The target is a bacterial DUF3883 domain-containing protein.

Target sequence: MQVAWAYEEALGAQVYDVSTPEKAQLAGLDQWPGFDLLSRRPSGDQRCIEVKGRRAVGDVELKDNEWAKSANLREQYWLYVVYDCASAYPRLLRVADPFATLLVRAKGGVVIAESSVFEAAEELNP

Starting antibody Fv, numbered sequentially along each chain: VH: QVQLQQWGAGLLKPSETLSLTCGVYGESLSNSILSWVRQPPGKRLEWIGEITFDGEINYHPSLKSRVTISLDMSKNQFSLNLTSVTAADTAVYFCARLVLGSTDPKMPWGQGTLVTVSS VL: DIQMTQSPSFVSASVGDRVTITCRASQGINSNLAWYQQKPGKAPKLVIYAADKLQSGVPSRFSGSGSGTEFTLTISSLQPEDFATYYCQHSFGYKSFGQGTKLEIK

Structure prediction before any mutation:
Amino acid sequence: MQVAWAYEEALGAQVYDVSTPEKAQLAGLDQWPGFDLLSRRPSGDQRCIEVKGRRAVGDVELKDNEWAKSANLREQYWLYVVYDCASAYPRLLRVADPFATLLVRAKGGVVIAESSVFEAAEELNP
Amino acid sequence: QVQLQQWGAGLLKPSETLSLTCGVYGESLSNSILSWVRQPPGKRLEWIGEITFDGEINYHPSLKSRVTISLDMSKNQFSLNLTSVTAADTAVYFCARLVLGSTDPKMPWGQGTLVTVSS
Amino acid sequence: DIQMTQSPSFVSASVGDRVTITCRASQGINSNLAWYQQKPGKAPKLVIYAADKLQSGVPSRFSGSGSGTEFTLTISSLQPEDFATYYCQHSFGYKSFGQGTKLEIK
């Protein structure tokens, strides 16, 4: 969560920790939204961010409620994957609208292929 | 250690396009926010814009219509194009890389390139 | 656009002095502020980020404070290597520098 937060702030966003009902209420939300960070840019761009950390590169899992949120929020919902999360410089991958963009398989939730995360997040890869 | 080296033409005529490239050596561009900053002789620093490793771009509003920043991940390089230059664009141009981790950030800078626009 | 105004524009001080530089934003920018040090002919160097966080490798005599519209950089006991120009920079939406404060030896 720290690297995702710092990255959003470095890009000029105001970031709120909404990862618990208490934190969501402190951020001014009526109810807990079911994602980790709310990021707002002065431009009006708003991101509902779920943060998933992995110690090494591999598949990423979303719980049933998280996947449902991705489907409900669509382009406002972002999956931020932090690989090598125990290192000093974890790798951040930012995926917009994972419901529409990612290859998944069912497992009491969804499992997102590692290759799908890299492909969706690295769309500017020349 | 991470090193930034920059290159491009240092002498331009009015109306030409300024083009500079910055190469990043020693590390991949993952998690990077790559920026250009300039300083006219004897004047303040001016932030030009930035591009993230995954392609998000921000420009200073006063330059947005003339500036393009681009990234080539395969070469570990990013570039600055500034169109329709005038004498007011004469400055030392710096590239910089901000790397965010779970600890303190790192922010190495290029050596600077003086660009002079003739009158 | 967000205007960043530094004061004073110049400081004349002696080694060992305590120096405070102020930066004011024309609108609220939360804690989205950095301080840079620049010596003649050199690239700038990040000193403080997020208003009050000390960059790695910067001496502890440097500190930052403030939020919203008013921010300060303080050097608690000047050393010879601290004579430079200091810039604040907001990072609220885009980035822009203040006009700078030149810190000179008295």

Every structure and outcome here is computed, and none rests on a measurement.

Our first candidate combines heavy F53Y and P105D with light N32D and S91I. Heavy F53 rests on target Y7, heavy P105 has no lasting contact, and both light residues graze target E9. Predicted binding is reduced, so the starting Fv remains our working design. The tyrosine adds a hydrogen bond to the target's L92 backbone, but light D32 sits near target E9, and repulsion between these acids may outweigh that gain.

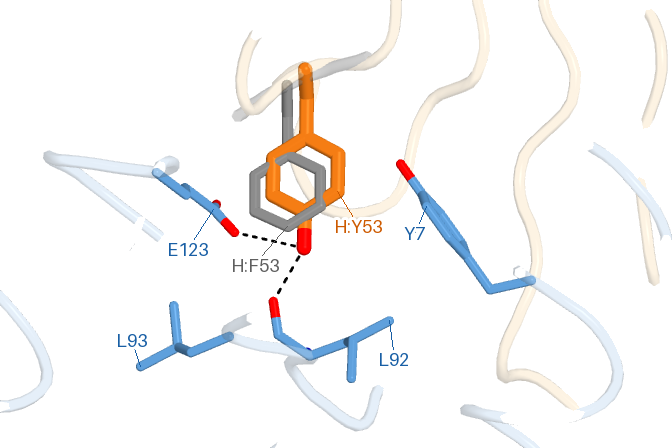
Heavy F53Y beside target Y7 and L92, with the old side chain gray, the new one orange and the target blue. Here and below, any dashes link polar atoms that lie close in one sampled model; some don't hold up in repeat predictions, and the text doesn't count them.

Next come heavy S32F, E50A and L100F with light G93S. Heavy S32 and light G93 use their backbones to bond to target Y7 and G12; heavy E50 brushes target L11, and heavy L100 covers target A6 and Y7. Computed binding goes down. The antibody shifts, heavy F100 leaves target Y7 for V3 and P90, and both backbone bonds disappear, which probably contributes.

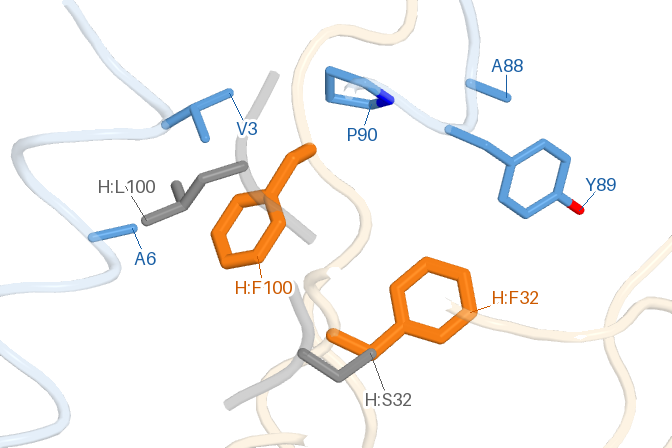
Heavy L100F and S32F with target V3, A6 and P90, the old binder overlaid on the new pose.

Now consider heavy N31F, E50K, L100Y and K106W. Heavy N31 bonds to the target backbone at P90 and L92, heavy L100 meets target A6 and Y7, and the others make only glancing contact. Predicted binding falls sharply. No reliable complex emerges, though phenylalanine could not supply asparagine's side-chain hydrogen bonds.

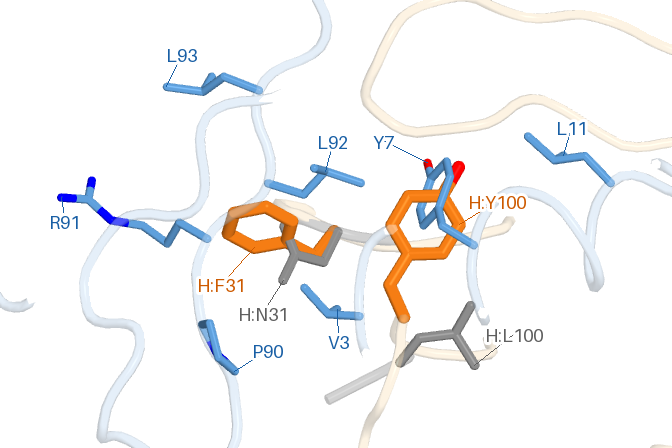
Heavy N31F and L100Y placed on the earlier pose, near target Y7, P90 and L92.

We return to heavy F53Y, now with heavy L100V and light S91Y. Both original heavy residues touch target Y7, while the serine skims target E9 and G12. This set is predicted to improve binding and becomes the working design. Heavy Y53 again bonds to the target's L92 backbone, heavy V100 retains target A6 and Y7, and light Y91 lies against target E9. The added bond and packing plausibly help, though we cannot separate their effects.

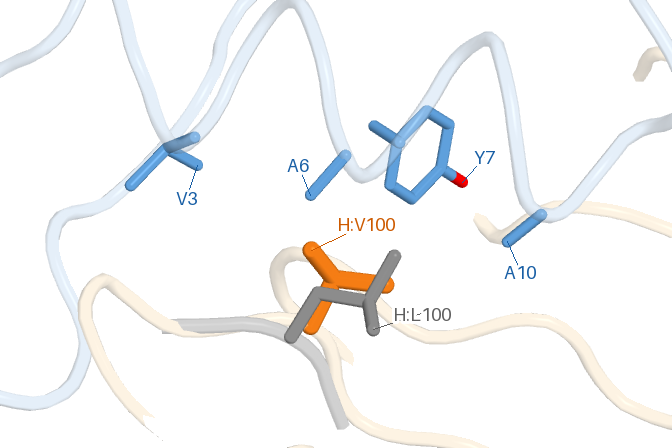
Heavy L100V beside target A6 and Y7.

Take heavy V100S and S102I with light G93R. The valine covers target A6 and Y7, the serine bonds to the target backbone at S87 and A88, and the glycine pairs with target G12. Computed binding drops steeply. With no trustworthy structure, we can only suspect lost hydrophobic contact, lost hydrogen bonds or crowding by arginine.

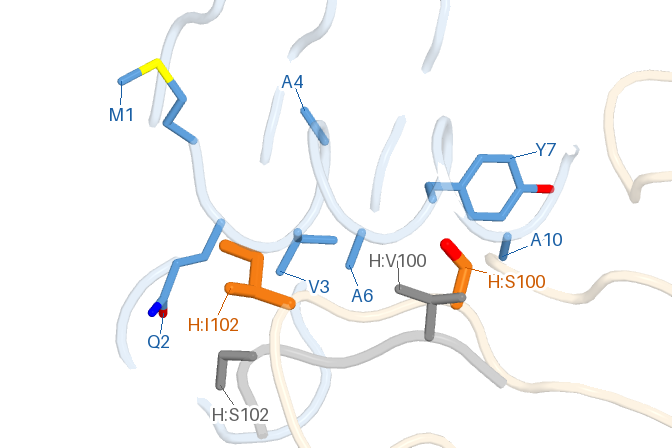
Heavy S102I and V100S placed on the earlier pose, near target V3, A6 and Y7.

Another candidate carries heavy Y53H, D54E and G101L with light K95T. Heavy Y53 contacts target Y7 and L92, heavy D54 forms a salt bridge with target R94, heavy G101 skirts target A88 to P90, and light K95 bonds to the target's A10 backbone. Predicted binding is greatly reduced. The antibody's placement is uncertain; perhaps leucine needs too much room, or threonine lacks lysine's reach.

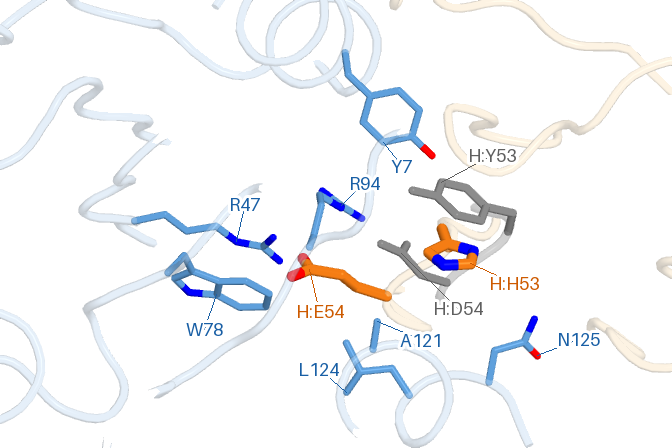
Heavy D54E and Y53H placed on the earlier pose, near target Y7 and R94.

What about heavy S102H and T103N with light N32L and F92Y? Heavy S102 contacts target S87, A88 and P90, light F92 leans on target Q14 and P42, and the other two scarcely reach the target. Computed binding goes up, and all four mutations join the working design. Heavy H102 reaches target V3 and the C85 backbone, light L32 settles against target E9 and G12, and light Y92 keeps target P42. Fuller packing may explain the gain, and leucine, unlike the earlier aspartate, brings no negative charge to target E9.

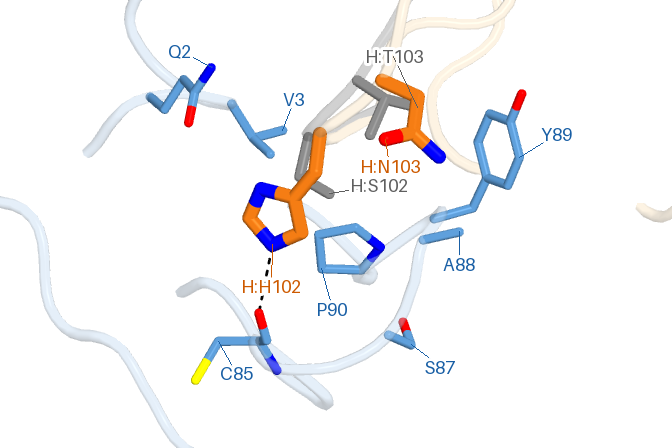
Heavy S102H and T103N with target V3, C85 and A88.

We turn to heavy Y53V, D54K and G101F. The tyrosine engages target Y7 and L92, the aspartate pairs with target R94, and the glycine lies just off the target's P90 loop. These mutations are predicted to impair binding severely. Phenylalanine finds target Y89 and P90, and lysine finds the target backbone at A120 and A121. That apparently cannot repay the lost salt bridge and tyrosine contacts.

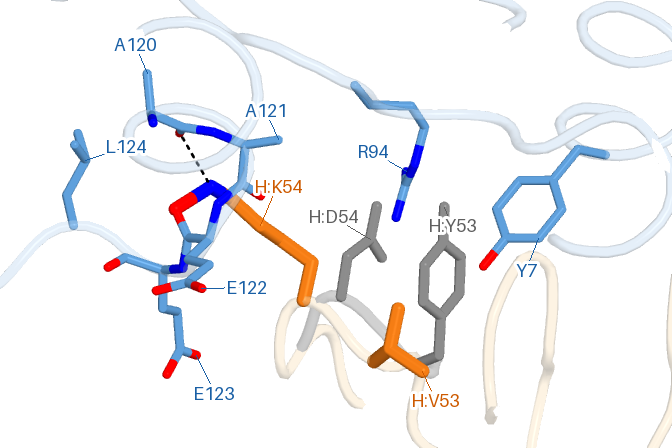
Heavy D54K and Y53V with target Y7, R94 and A121.

Next are heavy H102L and K106V with light Y92V. The histidine touches target V3, C85, A88 and P90, the lysine now lies along target Y89, and the tyrosine covers target P42. Predicted binding is reduced. Leucine keeps only target P90 and neither valine makes firm contact, so lost hydrogen bonds and thinner packing are likely causes.

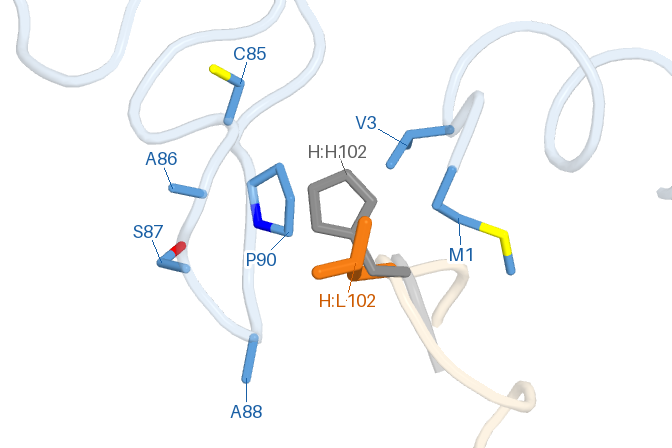
Heavy H102L with target V3, C85 and P90.

Now we have heavy I33Y, G101A and H102Y. The isoleucine nestles among target Y7, A10 and L11, while the glycine grazes the P90 loop to which the histidine bonds. Computed binding goes far down. There is no dependable structure to inspect, but every mutation adds bulk, which suggests crowding.

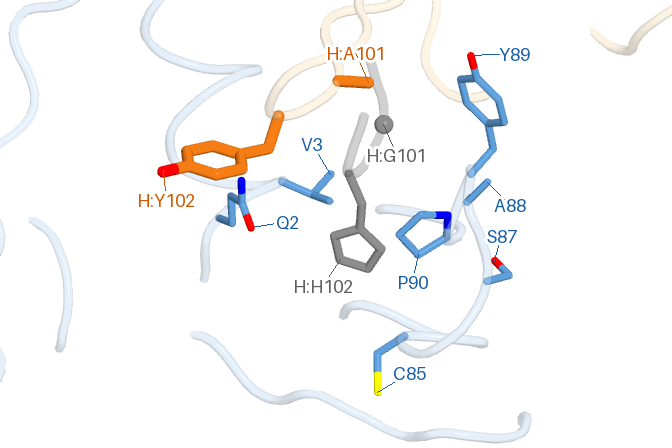
Heavy H102Y and G101A placed on the earlier pose, near target V3, A88 and P90.

Consider heavy T52R and E56Y with light G93D. Heavy T52 sits on target Y7 and L11, heavy E56 forms salt bridges with target R41, R47 and R94, and light G93 bonds to target G12. The result is a large loss of predicted binding. The arrangement is unresolved, but removing an acid and adding a positive charge near the target's arginines is probably unfavorable.

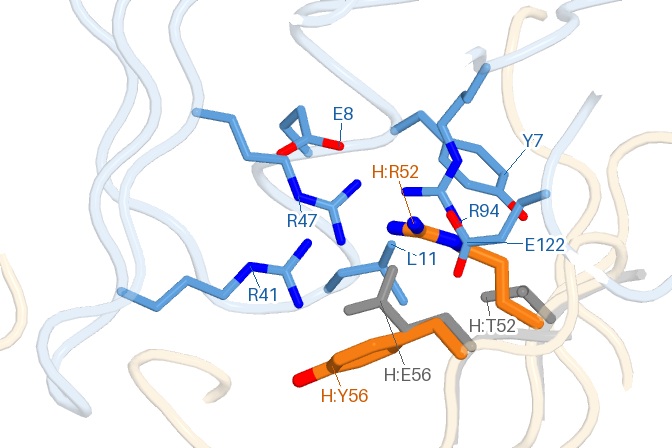
Heavy E56Y and T52R placed on the earlier pose, near target R41, R47 and R94.

The following candidate has heavy I57N, D104I and P105I. Of the old residues, only the aspartate even brushes the target, at Y89. Predicted binding is improved, and we carry all three mutations forward. Heavy I105 now rests on target Y89, and heavy H102 gains contact with target Q2. These additions may account for it, despite heavy E56 now lying near acidic target D45. Heavy N57 and I104 have no persistent contacts to explain any contribution.

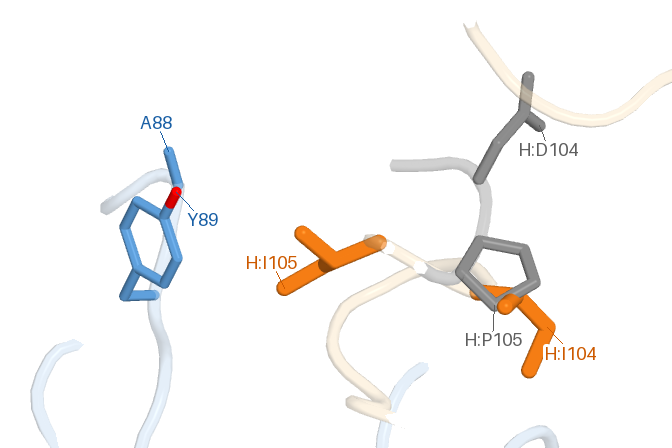
Heavy P105I and D104I with target A88 and Y89.

Then come heavy V100L, H102S and I105F. The valine meets target A6 and Y7, the histidine spans target Q2, V3 and the P90 loop, and the isoleucine touches target Y89. Computed binding goes down. Leucine retains only target Y7, serine hardly reaches the target, and phenylalanine loses target Y89. Any of these losses could contribute.

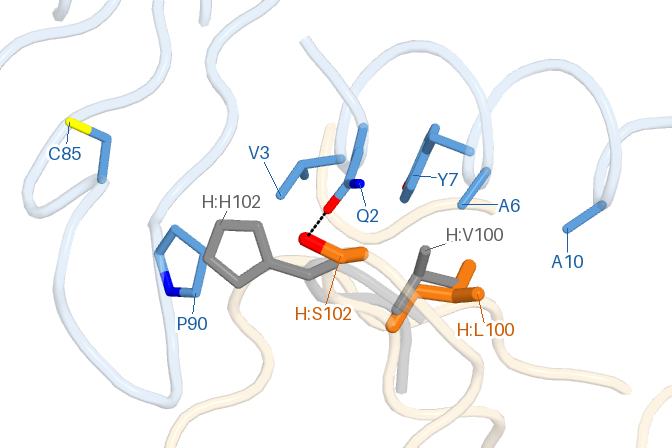
Heavy H102S and V100L with target Q2, V3, A6 and Y7.

Take heavy T52Y and E56W with light N30V. The threonine contacts target Y7 and L11, the glutamate pairs with the target's arginines, and the asparagine bonds to target Q14. This combination is predicted to impair binding greatly. No convincing complex forms, possibly because large rings crowd the site while the salt bridges and a hydrogen bond are removed.

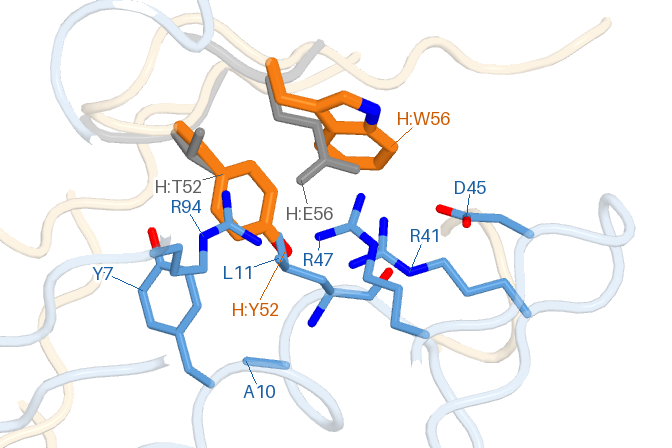
Heavy E56W and T52Y placed on the earlier pose, near target L11, R41, R47 and R94.

The best design overall carries heavy F53Y, I57N, L100V, S102H, T103N, D104I and P105I, with light N32L, S91Y and F92Y. Its predicted binding is greatly improved over the start, and its interface is modelled with confidence.

Final sequence: VH: QVQLQQWGAGLLKPSETLSLTCGVYGESLSNSILSWVRQPPGKRLEWIGEITYDGENNYHPSLKSRVTISLDMSKNQFSLNLTSVTAADTAVYFCARLVVGHNIIKMPWGQGTLVTVSS VL: DIQMTQSPSFVSASVGDRVTITCRASQGINSLLAWYQQKPGKAPKLVIYAADKLQSGVPSRFSGSGSGTEFTLTISSLQPEDFATYYCQHYYGYKSFGQGTKLEIK

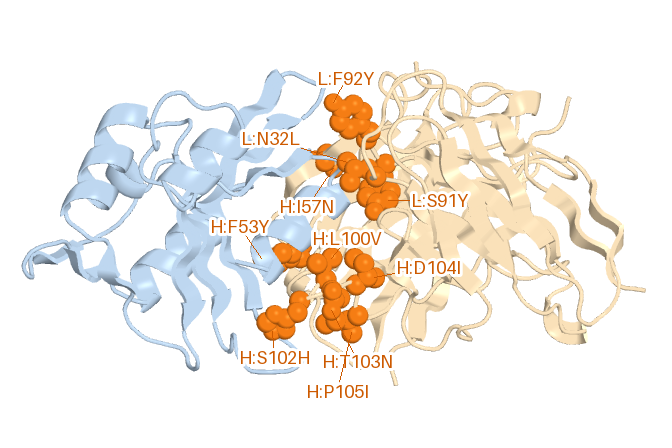
The final complex, with the target pale blue, the binder pale orange and the mutated side chains as orange spheres.

So what does this target want? The predictions favor compact side chains at heavy 33, 52 and 100 against the target helix bearing Y7, and acids at heavy 54 and 56 facing its arginines. They also favor side chains that hydrogen-bond to exposed target backbone: heavy N31, Y53 and H102, and light K95. Around that core, the preferred design sets heavy I105 on target Y89, light L32 and Y91 on target E9, and an aromatic ring at light 92 on target P42, while light N30 bonds to target Q14.

Because the mutations come in groups, the cautions are inferences too. The predictions argue against an acid beside target E9, positive charge or large rings near the target's arginines, and replacing the glycines at heavy 101 and light 93.